# Side-chain replacements in a nanobody modelled against NapD

The target is the chaperone NapD from Ramlibacter, possibly a single domain of it: MTAPPDPPAGVFHVAGVLVQTLPGFQRSVGQRVAQVAGAFVHAESGDGKLVVTIESEDGAYILDQLTQLQHMSGVMSAVLVSEHSEPLSAADEVLSHDLAQDTP

The starting binder is a nanobody (VHH) of 125 residues: DVQLVESGGGLVQPGGSLRLSCAASGRTVSDYTMGWFRQAPGKAREFVVAILPSGIKFDAVSLEGRFTISRDNAKNTVYLQINSLRPEDTAVYYCASGTSGGYLGVILEGGYDYWGQGTLVTVSS

Predicted complex (target, then binder):
């Protein structure tokens, strides 16, 4: 067993996730997602969808949280719909605005 | 040419209600994603609500369901109903139209290619 290499210094990751919930579970799923560090519920739809971002300096954390979300009670599906990463030295000012805009 | 013209902004009391209108030309509102965004002083423009061509509506969770989008296809107009107004709702409200490539694009400025000039809503204390 080898230790994983140190993550690249100054890298910040954001994943956009579309969550489809089962009927009656949208509120409870949204509340549970909001308790996850780095996760944010931005929007909900009338047909049970949640628009979520997960951010971290650790890309493995994002993948782990996506997997856990896919198995969460009341979640029918959770699909990665975008992913973005930036060096932290370039991202401190700009990335907070870029999360509000999906770059083409 | 696509044009979106917002109207209905003004000064309101906390707890009040207001309906904004967005008259569209050059696009049929039922064929495109139509959205409302707002920009408070000193802040980035943020997503409020949207309606997809299918009729599915998306709401910003932070706004606690106080904002409702609707459309009148005969008038080619979308509306934003704002209830239980709070001082933090003071902002310029923008109507937008887009073809959004995905659901994340519904909540992002980059998912919209046409924008109105905005209408100011001021909620006084």
């Amino acid at each position: 067993m080898t230790a994983p290499p140190d993550p690249p210094a100054g890298v910040f990751h954001v994943a956009g996730v579309l969550v489809q919930t089962l009927p009656g579970f949208q509120r409870s799923v949204g509340q549970r997602v909001a308790q996850v560090a780095g996760a944010f519920v931005h929007a909900e739809s009338g047909d049970g969808k949640l628009v979520v971002t997960i951010e971290s300096e650790d890309g493995a954390y994002i993948l782990d949280q996506l997997t856990q979300l896919q198995h969460m009670s009341g979640v029918m599906s959770a699909v990665l719909v975008s992913e973005h990463s930036e060096p932290l030295s370039a991202a401190d000012e700009v990335l907070s605005h870029d999360l509000a805009q999906d770059t083409p | 040419d696509v044009q979106l013209v917002e109207s209905g902004g003004g000064l309101v009391q906390p707890g009040g209600s207001l309906r904004l209108s967005c008259a569209a030309s050059g696009r049929t509102v039922s064929d495109y994603t139509m959205g409302w965004f707002r920009q408070a002083p000193g802040k980035a423009r943020e997503f409020v609500v949207a309606i997809l061509p299918s009729g599915i509506k998306f709401d910003a969770v932070s706004l606690e369901g106080r904002f409702t989008i609707s459309r009148d296809n005969a008038k080619n107009t979308v509306y934003l109903q704002i209830n239980s107004l709070r001082p933090e709702d003071t902002a310029v409200y923008y109507c937008a139209s887009g073809t959004s490539g995905g659901y994340l694009g519904v909540i992002l400025e980059g998912g919209y290619d046409y924008w109105g000039q905005g209408t100011l809503v001021t909620v006084s204390s």

The site lies mainly on the target's β-strands, comprising G16 to L18, V41 to S45, K49, V51 to T53 and V81, together with loop residues G46 and D47. In the starting model, the binder's K57, D59 and V61 form backbone hydrogen bonds with target G46, E44 and H42, respectively. Binder F58 rests against target S45, K49 and V51, framework residue F47 meets target A43, and CDR3 supplies further side-chain contacts. Numbering runs sequentially along each chain and follows no antibody scheme.

Nothing here is measured in a lab: structures and outcomes alike are computed. Each candidate is made from, and compared with, the running best, which is initially the starting design. All replacements are in the binder.

## 1. G110S

The CDR3 replacement G110S leaves computed binding about level. Neither glycine nor serine keeps a lasting contact with the target, so the added hydroxyl appears to find no partner there. The starting design remains the running best.

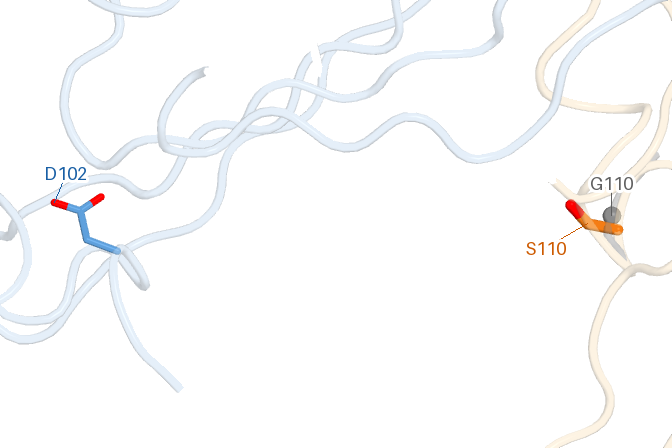
G110S near target D102, with the old side chain in gray, the new one in orange and the target's residues in blue. In every panel, a dashed line is a polar contact in that particular model; the text counts only contacts that most of the models share.

## 2. I56N

With I56N, in CDR2, the predicted stability of the complex is essentially unchanged. Isoleucine lies against target D47, whereas asparagine forms a hydrogen bond to it. An amide suits an acidic neighbour, but the new bond may only compensate for the lost nonpolar contact. The replacement is not kept.

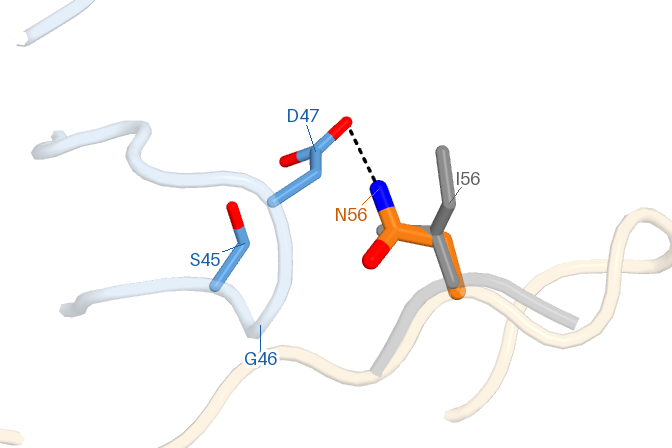
I56N beside target S45, G46 and D47.

## 3. I56K

I56K is predicted to destabilize the complex severely. The isoleucine's contact with target D47 is given up, and the candidate cannot be placed reliably on the target. Lysine might be expected to pair with the aspartate, but an opposite charge nearby does not guarantee a salt bridge. Its length, or repulsion from target K49, could be responsible, although no contacts are available to test either idea. Isoleucine stays.

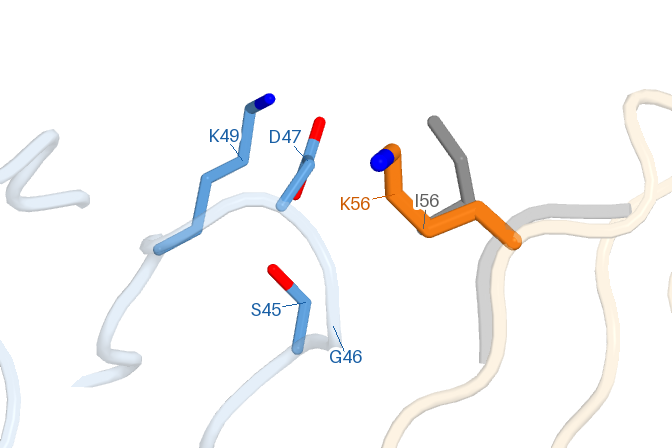
I56K laid onto the earlier design's pose, with target S45, G46, D47 and K49.

## 4. I107A

On replacement I107A in CDR3, computed binding goes down sharply. Isoleucine fits against target H42 and V51, while the alanine candidate has no dependable binding arrangement. A lone methyl group probably cannot cover the same surface, which suggests that nonpolar bulk here helps anchor the loop. I107 is retained.

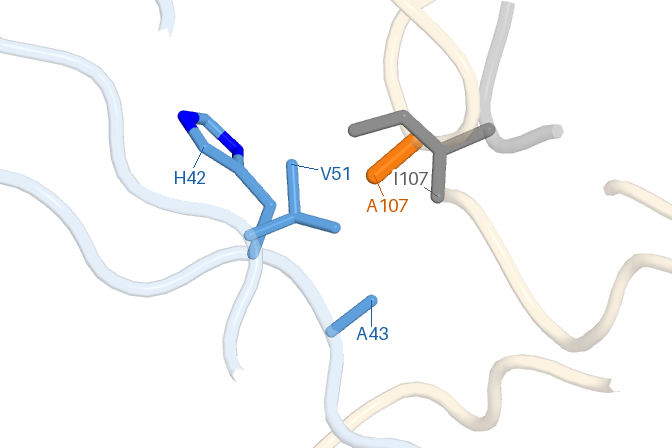
I107A with target H42, A43 and V51.

## 5. I56H and E109N

Together, I56H and E109N are predicted to destabilize the complex greatly. In the running best, I56 touches target D47 and E109, in CDR3, has no persistent partner on the target. With both replaced, the binder's position becomes uncertain. The histidine ring may fit poorly beside the target's loop, but the loss cannot be assigned to either replacement, and both are dropped.

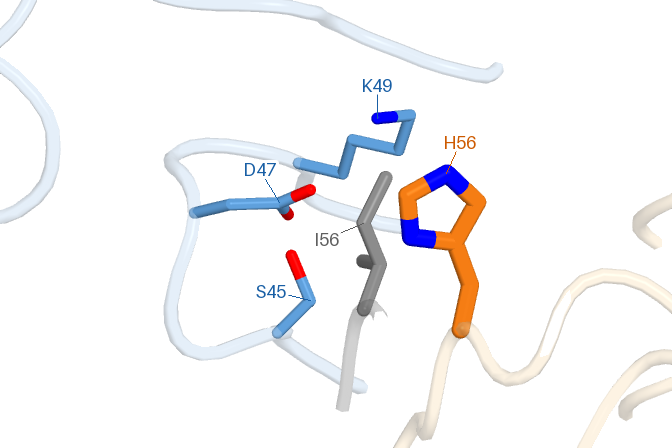
I56H near target S45, D47 and K49.

## 6. L104H

Computed binding goes down steeply with L104H in CDR3. Leucine sits against target G16, where the absence of a side chain leaves room for a neighbour to approach the strand. With histidine, no trustworthy model of the complex emerges. Its polar ring may be poorly accommodated in this spot, though that is only an inference. Leucine is kept.

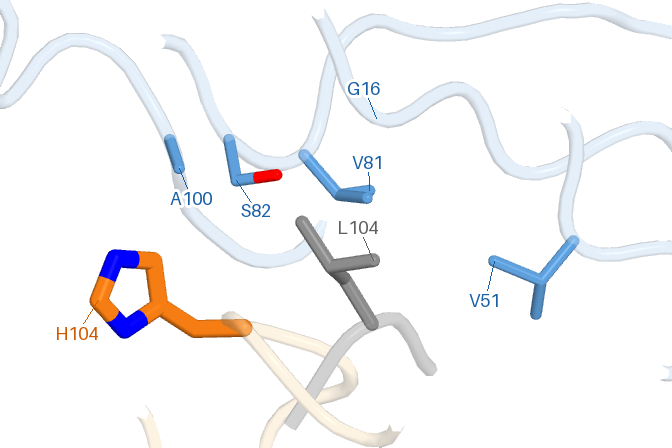
L104H among target G16, V51, V81, S82 and A100.

## 7. L108Y

L108Y, also in CDR3, is predicted to be roughly neutral. Leucine contacts target A100, whereas tyrosine only grazes target T53; elsewhere, binder F58 picks up a contact with target E44. These small exchanges seem to balance, and the running best does not change.

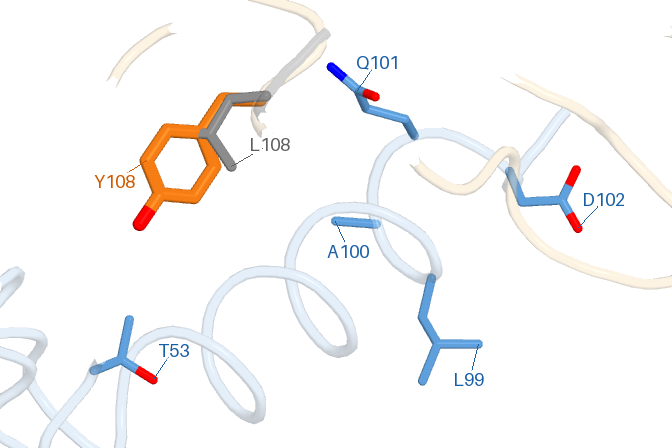
L108Y with target T53 and L99 to D102.

## 8. G98S

The CDR3 replacement G98S makes no appreciable difference to computed binding. The position has no regular contact with the target before or after, and the loop apparently tolerates a small side chain here. The serine is not carried forward.

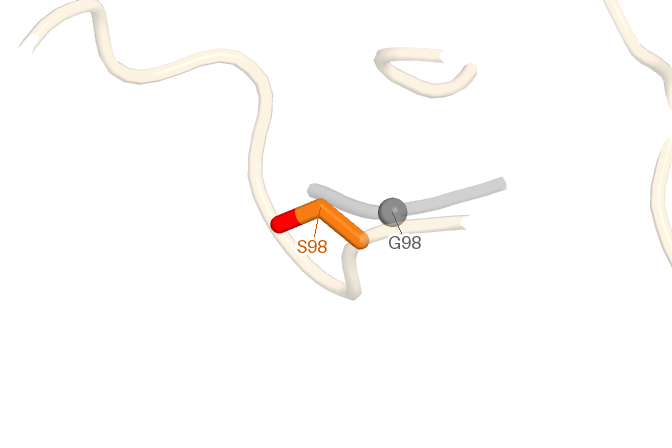
G98S, with no target residue close enough to be drawn.

## 9. L104E and E109Y

Combining L104E with E109Y leaves the complex about as stable as before in the prediction. Leucine's contact with target G16 disappears, and glutamate establishes none of its own. Position 109 stays disengaged as tyrosine. The binder settles differently, with its F58 now also reaching target L18.

That rearrangement may offset the lost contact. The result shows that a polar residue at 104 can be tolerated, at least in this pairing and without engaging the target. Neither replacement is adopted.

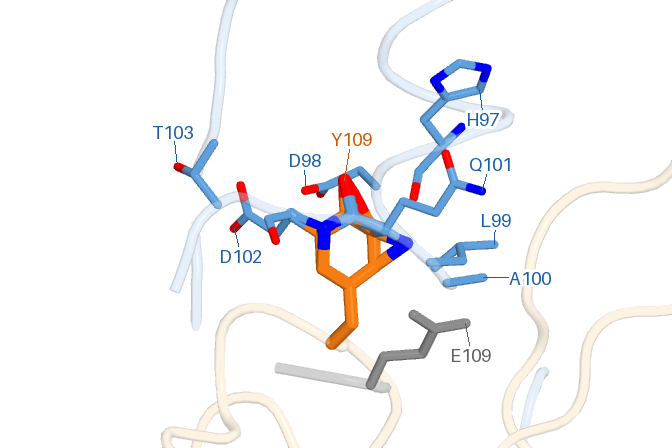
E109Y alongside the target segment from H97 to T103.

## 10. D59P and L104H

The pairing of D59P in CDR2 with L104H is predicted to destabilize the complex markedly. Beforehand, D59 shares a backbone hydrogen bond with target E44, despite their like charges, and L104 meets target G16. Afterwards, the binder has no credible placement. Proline lacks an amide hydrogen and restricts the backbone, so it could disrupt the pairing with the target's strand. However, L104H alone already causes a large loss, leaving the proline's own effect unknown. Both are discarded.

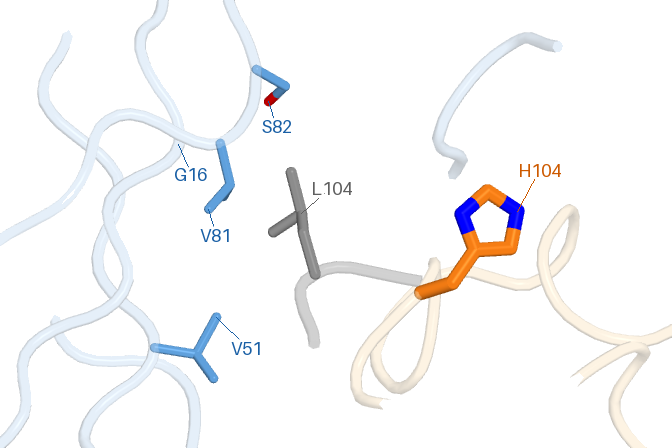
L104H laid onto the earlier design's pose, with target G16, V51, V81 and S82.

## 11. E109Q

With E109Q, computed binding goes down. The replacement removes a negative charge while preserving the side chain's approximate shape. Neither residue holds a stable contact with the target, so the contacts do not explain the decline. The starting design is still the running best.

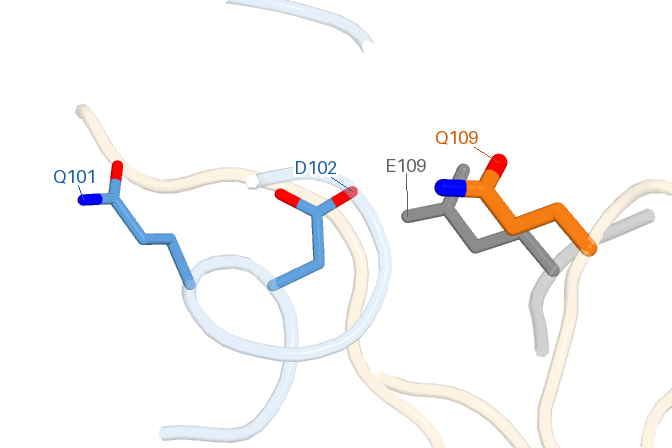
E109Q near target Q101 and D102.

## 12. Y103E and G110S

The CDR3 replacements Y103E and G110S are jointly predicted to stabilize the complex. Tyrosine lies against target L18 and K49. Glutamate preserves both contacts and adds a salt bridge to K49, its methylene groups offering nonpolar surface while its carboxylate meets the lysine's charge. Position 110 still has no sustained contact.

Because G110S alone is neutral, Y103E is the likelier source of the gain, although it is not tested separately. The binder also repositions, so that its L104 now meets target V81 and its L108 no longer engages the target. This candidate, with both replacements, becomes the running best.

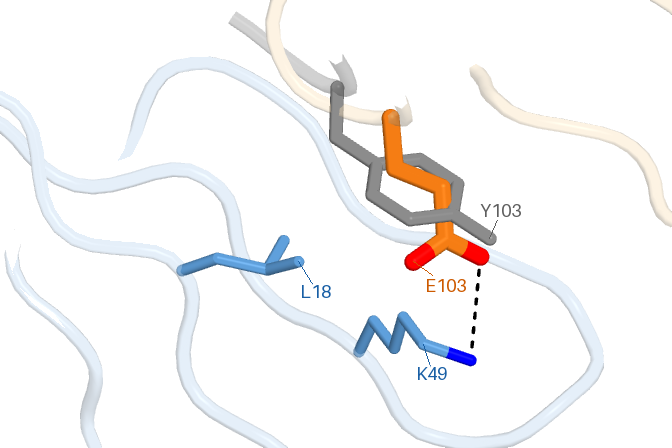
Y103E with target L18 and K49.

## 13. L104I

Computed binding holds roughly steady with L104I. The binder's orientation changes, but isoleucine contacts target V81 just as leucine does. The two are equal in size and similarly nonpolar, and the difference in branching seems to matter little. The running best keeps leucine.

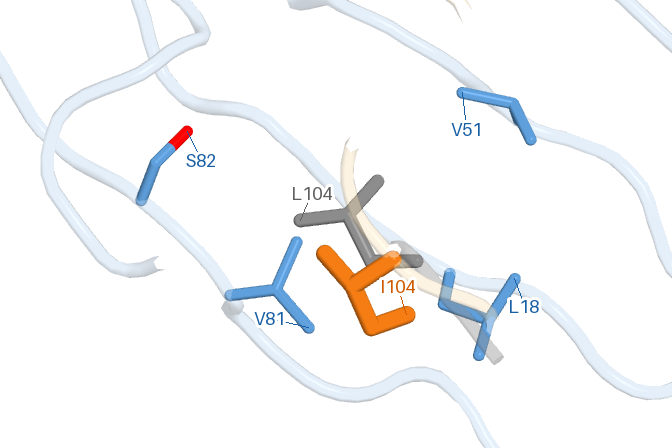
L104I near target L18, V51, V81 and S82.

## 14. L104S and L108V

When L104S is combined with L108V, computed binding goes down by a large margin. Serine still touches target V81, position 108 lacks a consistent contact as either leucine or valine, and the binder moves on the target. A small, polar serine plausibly covers V81 less well than leucine, but the contact partners alone do not account for the loss, and the valine may contribute. Neither is kept.

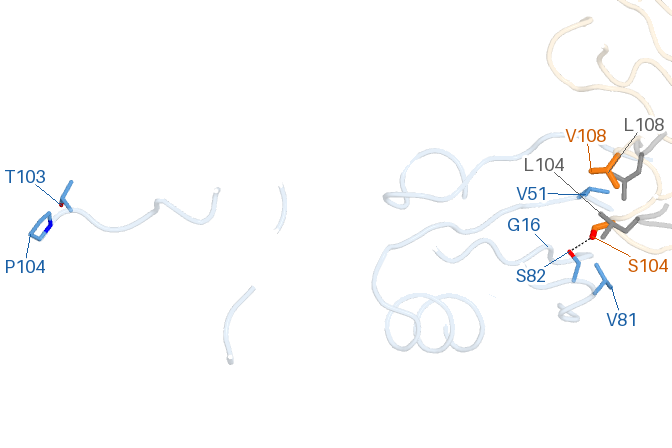
L104S and L108V with target G16, V51, V81, S82, T103 and P104.

## 15. D59R

D59R is predicted to stabilize the complex. Aspartate makes a backbone hydrogen bond with target E44 but holds a negative charge close to that glutamate. Arginine preserves the backbone bond, lays its long side chain against E44 and forms a salt bridge with it. Turning repulsion into attraction while keeping the backbone pairing is the probable reason for the gain. D59R joins Y103E and G110S in the running best.

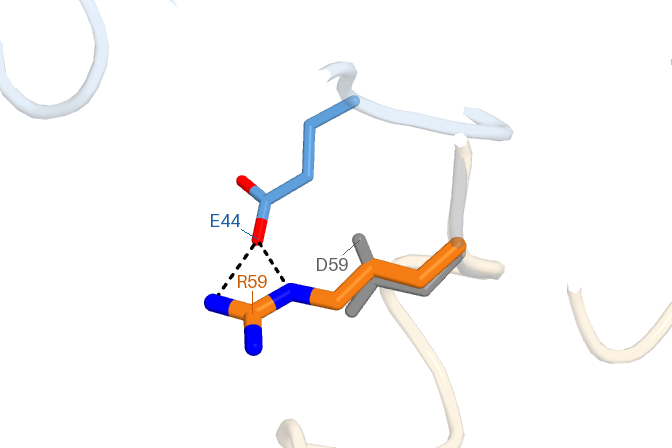
D59R beside target E44.

## 16. L104F

With L104F, computed binding goes up. Where leucine reaches only target V81, phenylalanine spreads across target G16, V17, V51, T53 and V81. The contact between binder F47 and target A43 also returns. The broad ring appears to fill a largely nonpolar patch that leucine and isoleucine cover only partly, without the polar nitrogens of histidine. The replacement is carried forward.

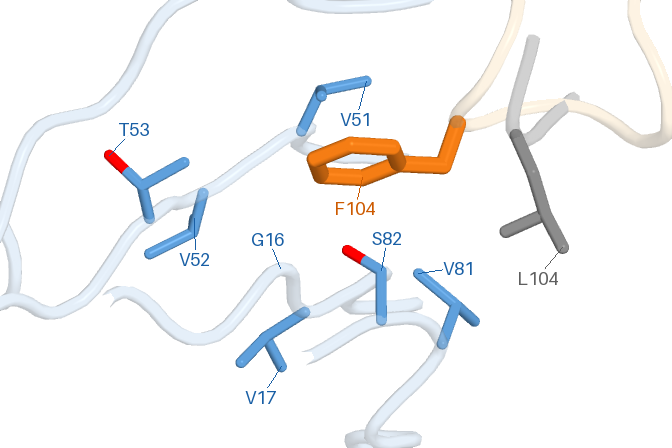
L104F with target G16, V17, V51, V52, T53, V81 and S82.

## The resulting design

The best design overall carries D59R, Y103E, L104F and G110S: DVQLVESGGGLVQPGGSLRLSCAASGRTVSDYTMGWFRQAPGKAREFVVAILPSGIKFRAVSLEGRFTISRDNAKNTVYLQINSLRPEDTAVYYCASGTSGGEFGVILESGYDYWGQGTLVTVSS

Its computed binding is far above that of the starting design, and its interface is modelled with confidence.

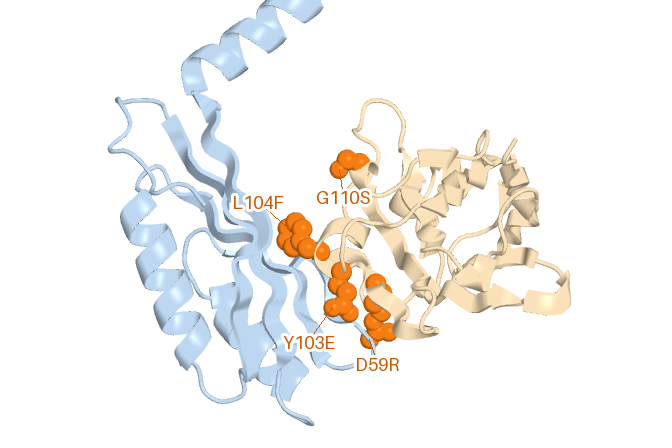
The whole final complex, with the target in pale blue, the binder in pale orange and the side chains that differ from the start as orange spheres.

## What the target asks of a binder

The predictions favor a binder that pairs with the target's backbone at H42, E44 and G46, here through V61, R59 and K57. Binder F47 and F58 add aromatic contacts alongside, although neither is varied. Nonpolar bulk is preferred in CDR3, with isoleucine at 107 against target H42 and V51, and phenylalanine at 104 over the patch around target G16, V51 and V81. Complementary charges are favored at binder positions 59 and 103: arginine facing target E44 and, on less direct evidence, glutamate facing target K49, even though target D47 lies close by.

Binder position 56 accepts isoleucine or asparagine, and the single replacements tried at 98, 108 and 110 make little difference. The predictions argue against lysine at 56, histidine at 104, alanine at 107 and glutamine at 109. I56H with E109N, and L104S with L108V, are also disfavored, but only as pairs, since their individual effects remain unresolved.